# Designing a minibinder against ribosomal protein bL17

The target is bL17, a protein of the large subunit of the bacterial ribosome. Its binding site spans helices, strands and neighboring loops, mixing nonpolar side chains with polar groups and arginines.

Target sequence: MGYRKLGRPHDQRRAMLRNLTTSFLNYGRIQTTEARAKEIKSIAEKMITLAKRGDLHSRRQALAYLTDESVVKKLFDEIAPKYSDKNGGYTRILKLGPRRGDAAPLVIIELV

Starting binder, 87 residues: EKPPIVVPLEKLSKKSDEKIEELVEELKKLLKEGKFTEESIEKVLEKYKPYISPESQELILALKDFGIKSIELKKDKNGFYHLIAKE

A model of the two together, with the target as the first chain:
Amino acid sequence: MGYRKLGRPHDQRRAMLRNLTTSFLNYGRIQTTEARAKEIKSIAEKMITLAKRGDLHSRRQALAYLTDESVVKKLFDEIAPKYSDKNGGYTRILKLGPRRGDAAPLVIIELV
Amino acid sequence: EKPPIVVPLEKLSKKSDEKIEELVEELKKLLKEGKFTEESIEKVLEKYKPYISPESQELILALKDFGIKSIELKKDKNGFYHLIAKE
Repeated sequence: MGYRKLGRPHDQRRAMLRNLTTSFLNYGRIQTTEARAKEIKSIAEKMITLAKRGDLHSRRQALAYLTDESVVKKLFDEIAPKYSDKNGGYTRILKLGPRRGDAAPLVIIELV
Repeated sequence: EKPPIVVPLEKLSKKSDEKIEELVEELKKLLKEGKFTEESIEKVLEKYKPYISPESQELILALKDFGIKSIELKKDKNGFYHLIAKE
């Protein structure tokens, strides 16, 4: 079985990011590494901006990226309205300090 | 009323599914017994090291600092696991 059978690292990383971003929007709070949280922050804020527009095109874009339709519904109906008066700054990253046995810093990312 | 803390869990193989479920049940037992401490969590994690990533192990251990009262294991449509930890 060739390289394609194992999946490429880029494809697996993209799938993980889509899933983590979907979970983040669903629950509002994730513990992860700082590097991952910065990636989630960028994508999640773009998704909120899309949902603030609220049109069919924006909804289709969100459906194409997020892995759970119920989370897309929540994004458009519940999350985005909270930020109608804000342009950006919908998330924050809270540092938890160094991890034992690993140099990668842990954080909480949450909706503001 | 705080939102839950979601912890992504990365399994090391498809064979890990049953072991991840067992791990979570042991963590729930520690919570019920009031033993959700660094030492006790490390002892549980040692049994399951071959089945979840080192990053996931560190994320579980960090939960000791949040006053967690309950956890729930969720598997999404794509086979990814999360712990849902409620304070």

All structures and outcomes here reflect a prediction model's view of the interface, not laboratory measurements. Each trial modifies the best design so far and is compared with it, and only beneficial changes are carried forward.

## Trial 1

What happens with p.Pro4Gln, in a binder loop, and p.Ile84Phe, in its third strand?

Prediction: The pair is predicted to be neutral. Phe84 rests against target Tyr27, as isoleucine does. Gln4 gains a backbone hydrogen bond to target Arg29, but binder Pro3 and Val6 lose theirs, suggesting that contacts are exchanged without net gain.

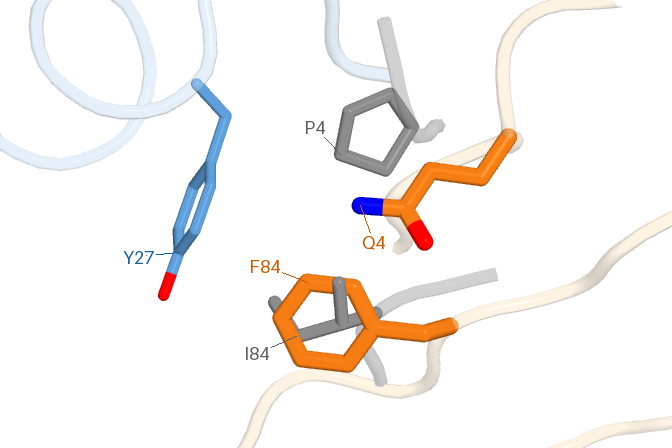
Substitutions p.Ile84Phe and p.Pro4Gln with target Tyr27, showing old side chains in gray, new ones in orange and the target's in blue. Only one of the repeated predictions is pictured each time, with dashes for its possible hydrogen bonds; a bond that most other predictions lack is treated as absent in the text.

## Trial 2

How does the binder fare with p.Lys2Phe, in a loop, and p.Glu55Asn, in its third helix?

Prediction: Together they are predicted to be deleterious. Lys2 only grazes target Arg29, and Phe2 finds no lasting partner. Asn55 keeps glutamate's contact with target Thr33. Both substitutions remove a charge, but the contacts do not reveal which matters.

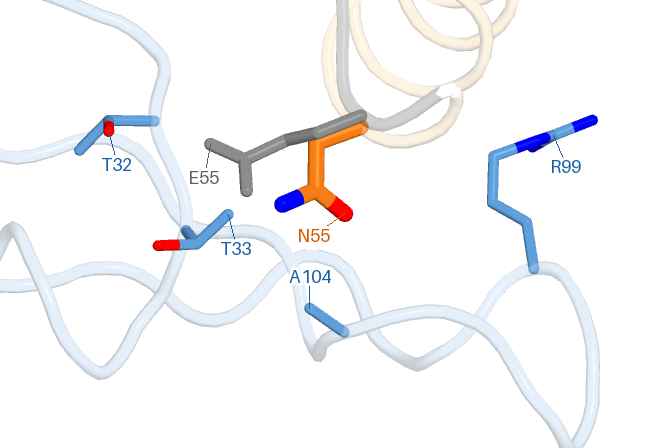
Binder p.Glu55Asn with target Thr32, Thr33, Arg99 and Ala104.

## Trial 3

What do p.Glu55Ala and p.Leu59Ala do in the third helix?

Prediction: A deleterious effect is predicted. Ala55 hardly reaches target Thr33. Ala59 keeps the backbone hydrogen bond to target Gln31 but loses leucine's packing against Gln31, Thr32 and Leu106. The shorter side chains probably leave this patch underfilled, though their effects cannot be separated here.

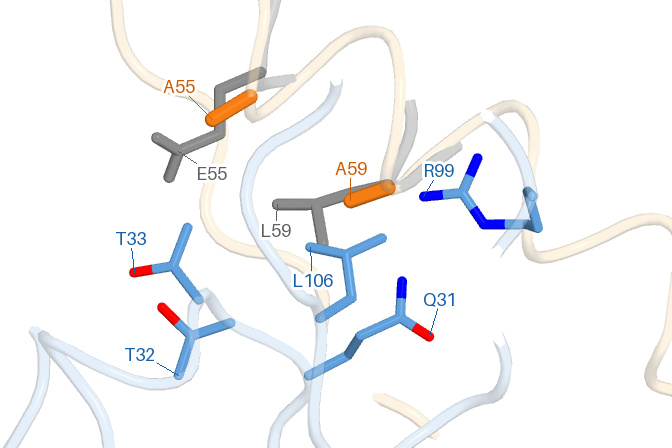
Binder p.Leu59Ala and p.Glu55Ala with target Gln31, Thr32, Thr33 and Leu106.

## Trial 4

What follows from p.Glu87Trp at the binder's C-terminus?

Prediction: It is predicted to be strongly deleterious. Glu87 forms a salt bridge with target Arg29, which tryptophan merely brushes. A bulky, largely nonpolar ring seems a poor substitute for the arginine's polar partner.

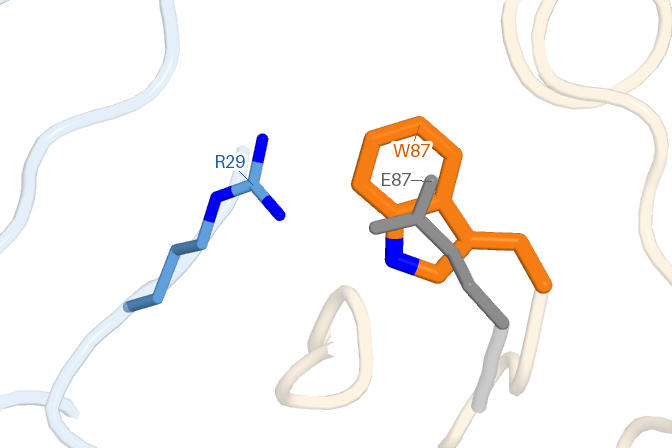
Binder p.Glu87Trp with target Arg29.

## Trial 5

How does p.His82Phe, in the third strand, affect the design?

Prediction: The substitution is predicted to be beneficial and is kept. Histidine hydrogen-bonds to target Ser23, whereas phenylalanine lies against target Asn19 and Leu20. Nearby, binder Phe80 gains contact with target Ala15. Covering this helical surface with a nonpolar ring may be worth more than the hydrogen bond.

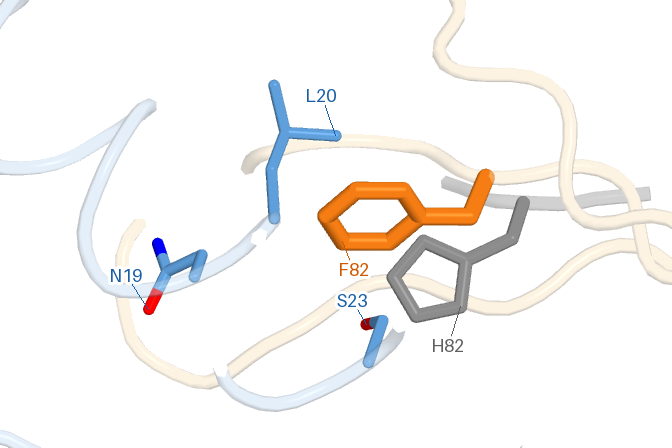
Binder p.His82Phe with target Asn19, Leu20 and Ser23.

## Trial 6

What comes of combining p.Asp76Asn, in the second strand, with p.Asn78Phe, in the following loop?

Prediction: This combination is predicted to be beneficial, and both substitutions carry forward. Asn76 preserves aspartate's hydrogen bond to target Asn19. Position 78 trades a marginal contact with Asn19 for packing against target Thr67. The ring plausibly extends the interface, but removing aspartate's charge could also contribute.

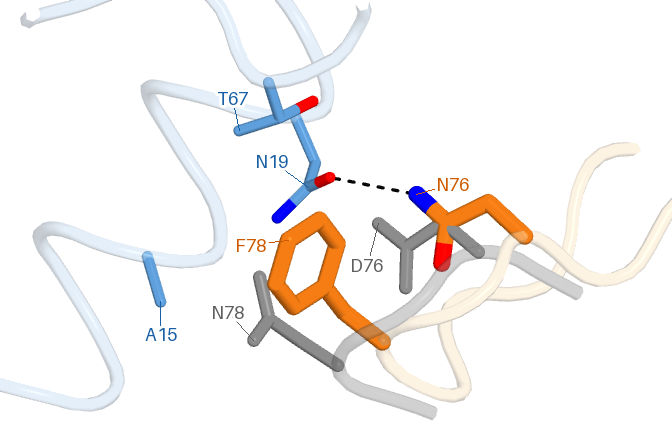
Binder p.Asn78Phe and p.Asp76Asn with target Ala15, Asn19 and Thr67.

## Trial 7

What about p.Glu42Trp, in the second helix, with p.Ile84Trp, in the third strand?

Prediction: These are predicted to be strongly deleterious together. Glu42 only skims target Arg100 in the best design so far, and Trp42 has no stable target contact. Trp84 still meets target Tyr27. Such small contact changes do not explain so large a loss.

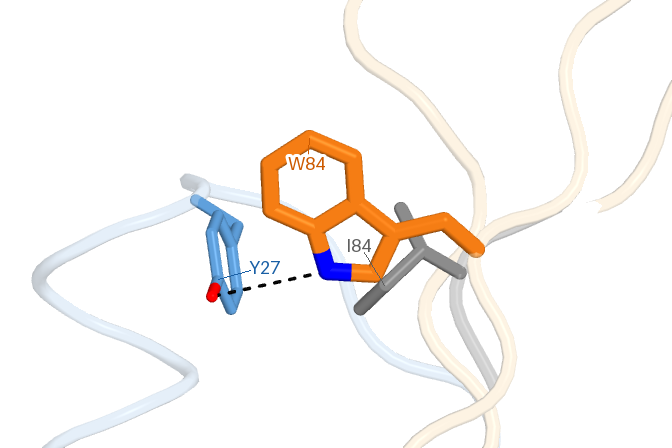
Binder p.Ile84Trp with target Tyr27.

## Trial 8

What is the effect of p.Phe66Trp in a binder loop?

Prediction: The change is predicted to be deleterious. Tryptophan retains phenylalanine's contacts with target Leu96 and Ile108 and adds a hydrogen bond to Gln31. No lost contact accounts for the result, though the larger ring may fit this nonpolar patch less comfortably.

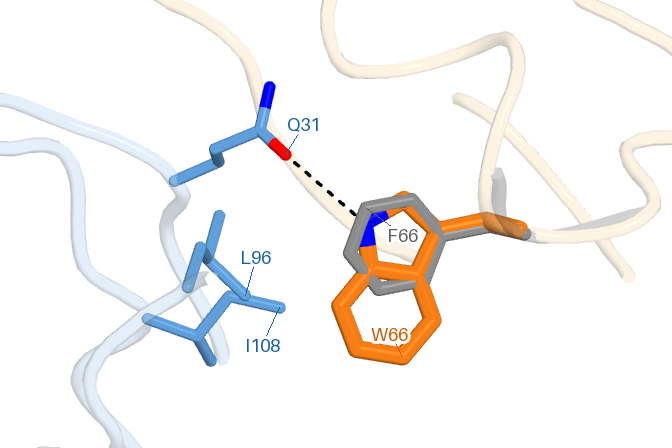
Binder p.Phe66Trp with target Gln31, Leu96 and Ile108.

## Trial 9

How does the design respond to p.Glu58Asp in the third helix?

Prediction: Its effect is predicted to be neutral, so Glu58 stays. The shorter aspartate loses the salt bridge to target Arg99 and only grazes Ala103 and Leu106. That bridge apparently contributes little.

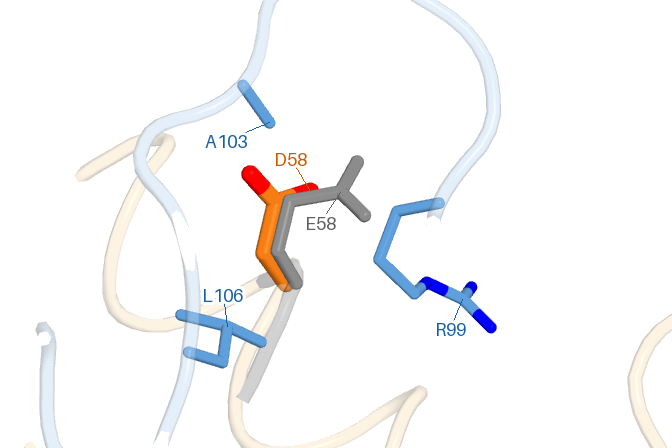
Binder p.Glu58Asp with target Arg99, Ala103 and Leu106.

## Trial 10

What does p.Glu87Gln do at the C-terminus?

Prediction: A neutral outcome is predicted. The salt bridge with target Arg29 becomes a hydrogen bond. Glutamine has glutamate's reach and an oxygen that accepts hydrogen bonds, so a polar partner seems sufficient even without a charge.

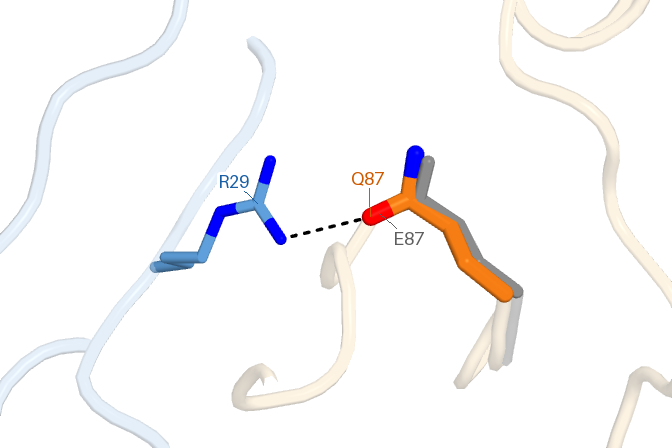
Binder p.Glu87Gln with target Arg29.

## Trial 11

What happens when p.Glu42Lys reverses a charge in the second helix?

Prediction: The reversal is predicted to be neutral. Glutamate's faint contact with target Arg100 disappears, and lysine makes no consistent contact of its own. Its flexible side chain may simply avoid the like-charged arginine.

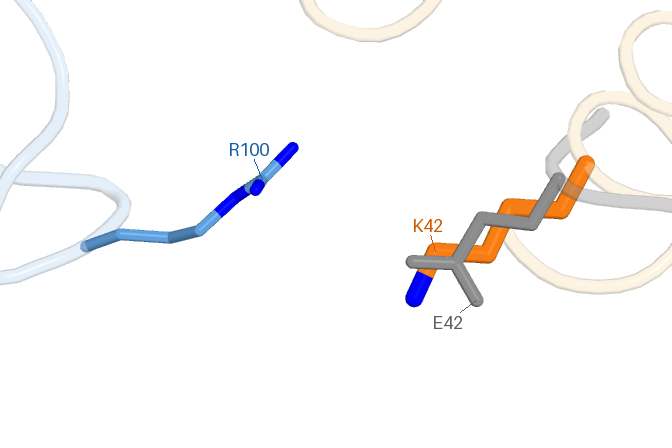
Binder p.Glu42Lys with target Arg100.

## Trial 12

How does p.Leu59Asn fare in the third helix?

Prediction: It is predicted to be deleterious. The backbone hydrogen bond to target Gln31 survives, but packing against Gln31, Thr32 and Leu106 is lost. Binder Phe82 also loses contact with target Leu20. With position 59 changed alone, the result suggests that leucine's nonpolar bulk matters.

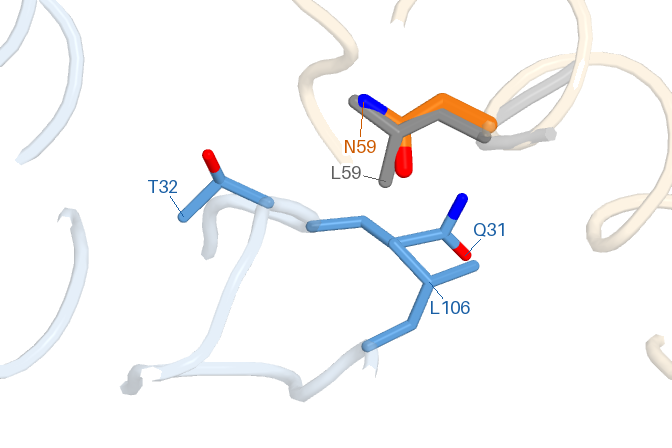
Binder p.Leu59Asn with target Gln31, Thr32 and Leu106.

## Trial 13

What results from p.Glu87Met at the C-terminus?

Prediction: Methionine here is predicted to be strongly deleterious. The salt bridge to target Arg29 gives way to a glancing contact. Since methionine and tryptophan both fare badly while glutamine is tolerated, the missing polar interaction is the likely cause.

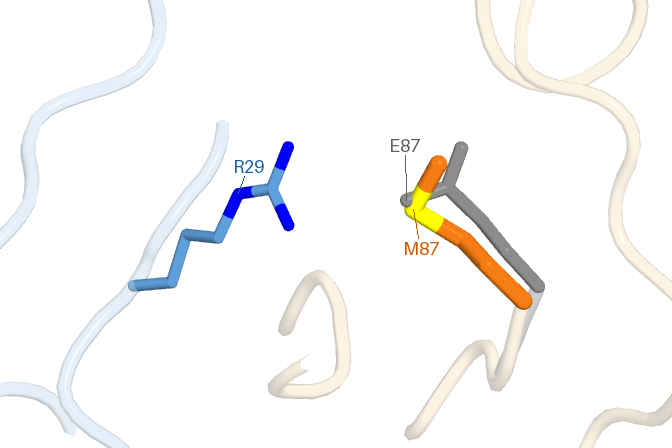
Binder p.Glu87Met with target Arg29.

## Trial 14

What is the outcome of p.Val6Ile in the first strand?

Prediction: This substitution is predicted to be deleterious. Both residues sit against target Tyr27 and Ile30 and pair, backbone to backbone, with Arg29 and Gln31. The unchanged contacts offer no explanation, although the extra carbon might crowd the paired strands.

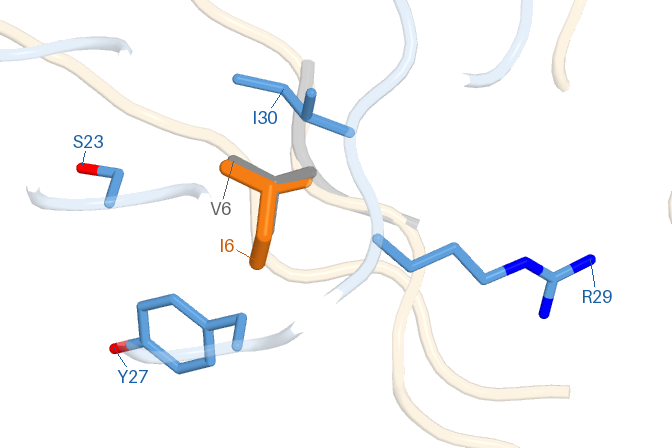
Binder p.Val6Ile with target Ser23, Tyr27, Arg29 and Ile30.

## Trial 15

How do p.Val6Glu, in the first strand, and p.Leu59Tyr, in the third helix, act together?

Prediction: The pair is predicted to be strongly deleterious. Glu6 keeps valine's contacts and adds a hydrogen bond to target Ser23. Tyr59 adds hydrogen bonds to target Thr32 and the Thr33 backbone, while binder Glu55 loses contact with Thr33. Burying a charge or accommodating a larger ring may cost more than these bonds return, but neither substitution is tested alone.

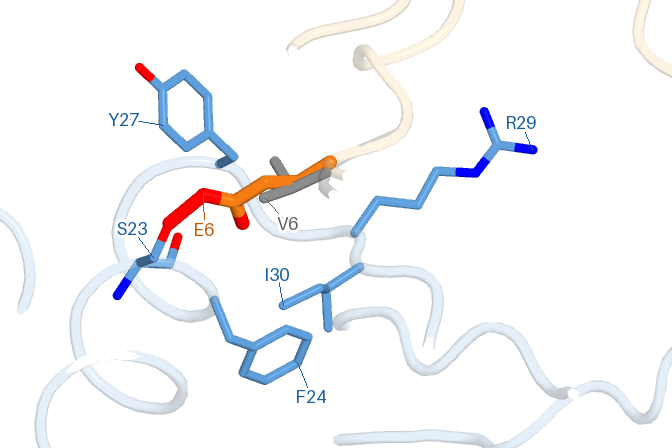
Binder p.Val6Glu with target Ser23, Phe24, Tyr27, Arg29 and Ile30.

## Trial 16

What follows from p.Glu38Asp in the second helix?

Prediction: The shortening is predicted to be neutral. Glu38 forms a salt bridge with target Arg100, whereas aspartate has no steady partner on the target. The bridge appears dispensable, perhaps because water competes for these charges.

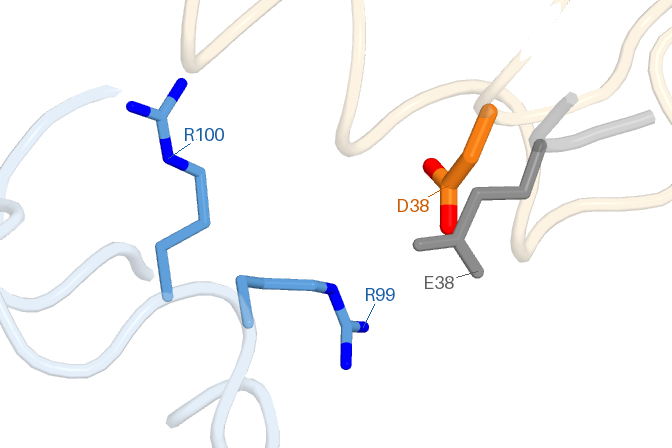
Binder p.Glu38Asp with target Arg99 and Arg100.

## Trial 17

What does p.Pro8Met do in the first strand?

Prediction: It is predicted to be beneficial and is retained. Proline touches target Leu20, while methionine also reaches Met16 and Asn19. Its long, flexible, nonpolar side chain probably fills more space along the target helix.

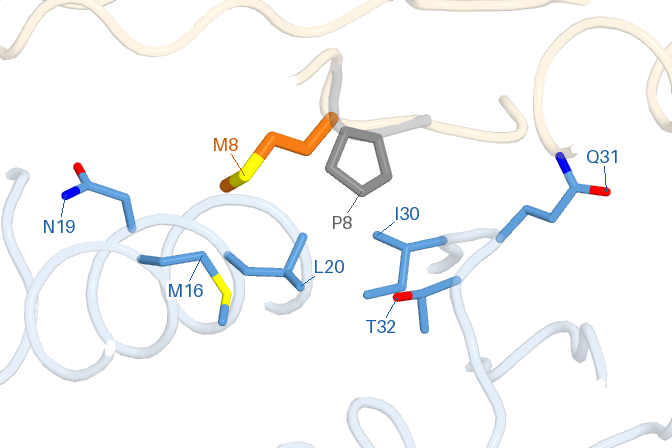
Binder p.Pro8Met with target Met16, Asn19, Leu20 and Ile30.

## The final design

The overall best design, from trial 17, carries p.Pro8Met, p.Asp76Asn, p.Asn78Phe and p.His82Phe. Together they are predicted to be strongly beneficial relative to the start, and the interface is modelled with confidence.

Final sequence: EKPPIVVMLEKLSKKSDEKIEELVEELKKLLKEGKFTEESIEKVLEKYKPYISPESQELILALKDFGIKSIELKKNKFGFYFLIAKE

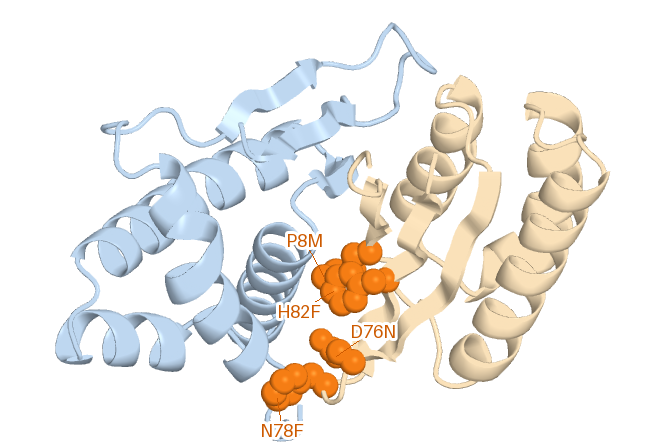
The final complex, with the target in pale blue, the binder in pale orange and side chains that differ from the start as orange spheres.

## What this target wants from a binder

The predictions favor nonpolar coverage of the target helix around Met16, Asn19 and Leu20, supplied by binder Met8 and Phe82 alongside Phe80. Binder Asn76 and Phe78, meeting target Asn19 and Thr67 respectively, are favored as a pair.

Along the target's strands, the preferred binder residues are a compact valine at position 6, where the backbones pair, leucine at 59 and phenylalanine at 66. Position 87 calls for a polar partner for target Arg29, either glutamate or glutamine. Individual salt bridges to target Arg99 and Arg100 appear less important.

The predictions argue against nonpolar residues at binder position 87, a small polar residue at 59, and enlarging Val6 or Phe66. They also caution against judging a substitution by its hydrogen bonds, since a design can gain them and still fare worse.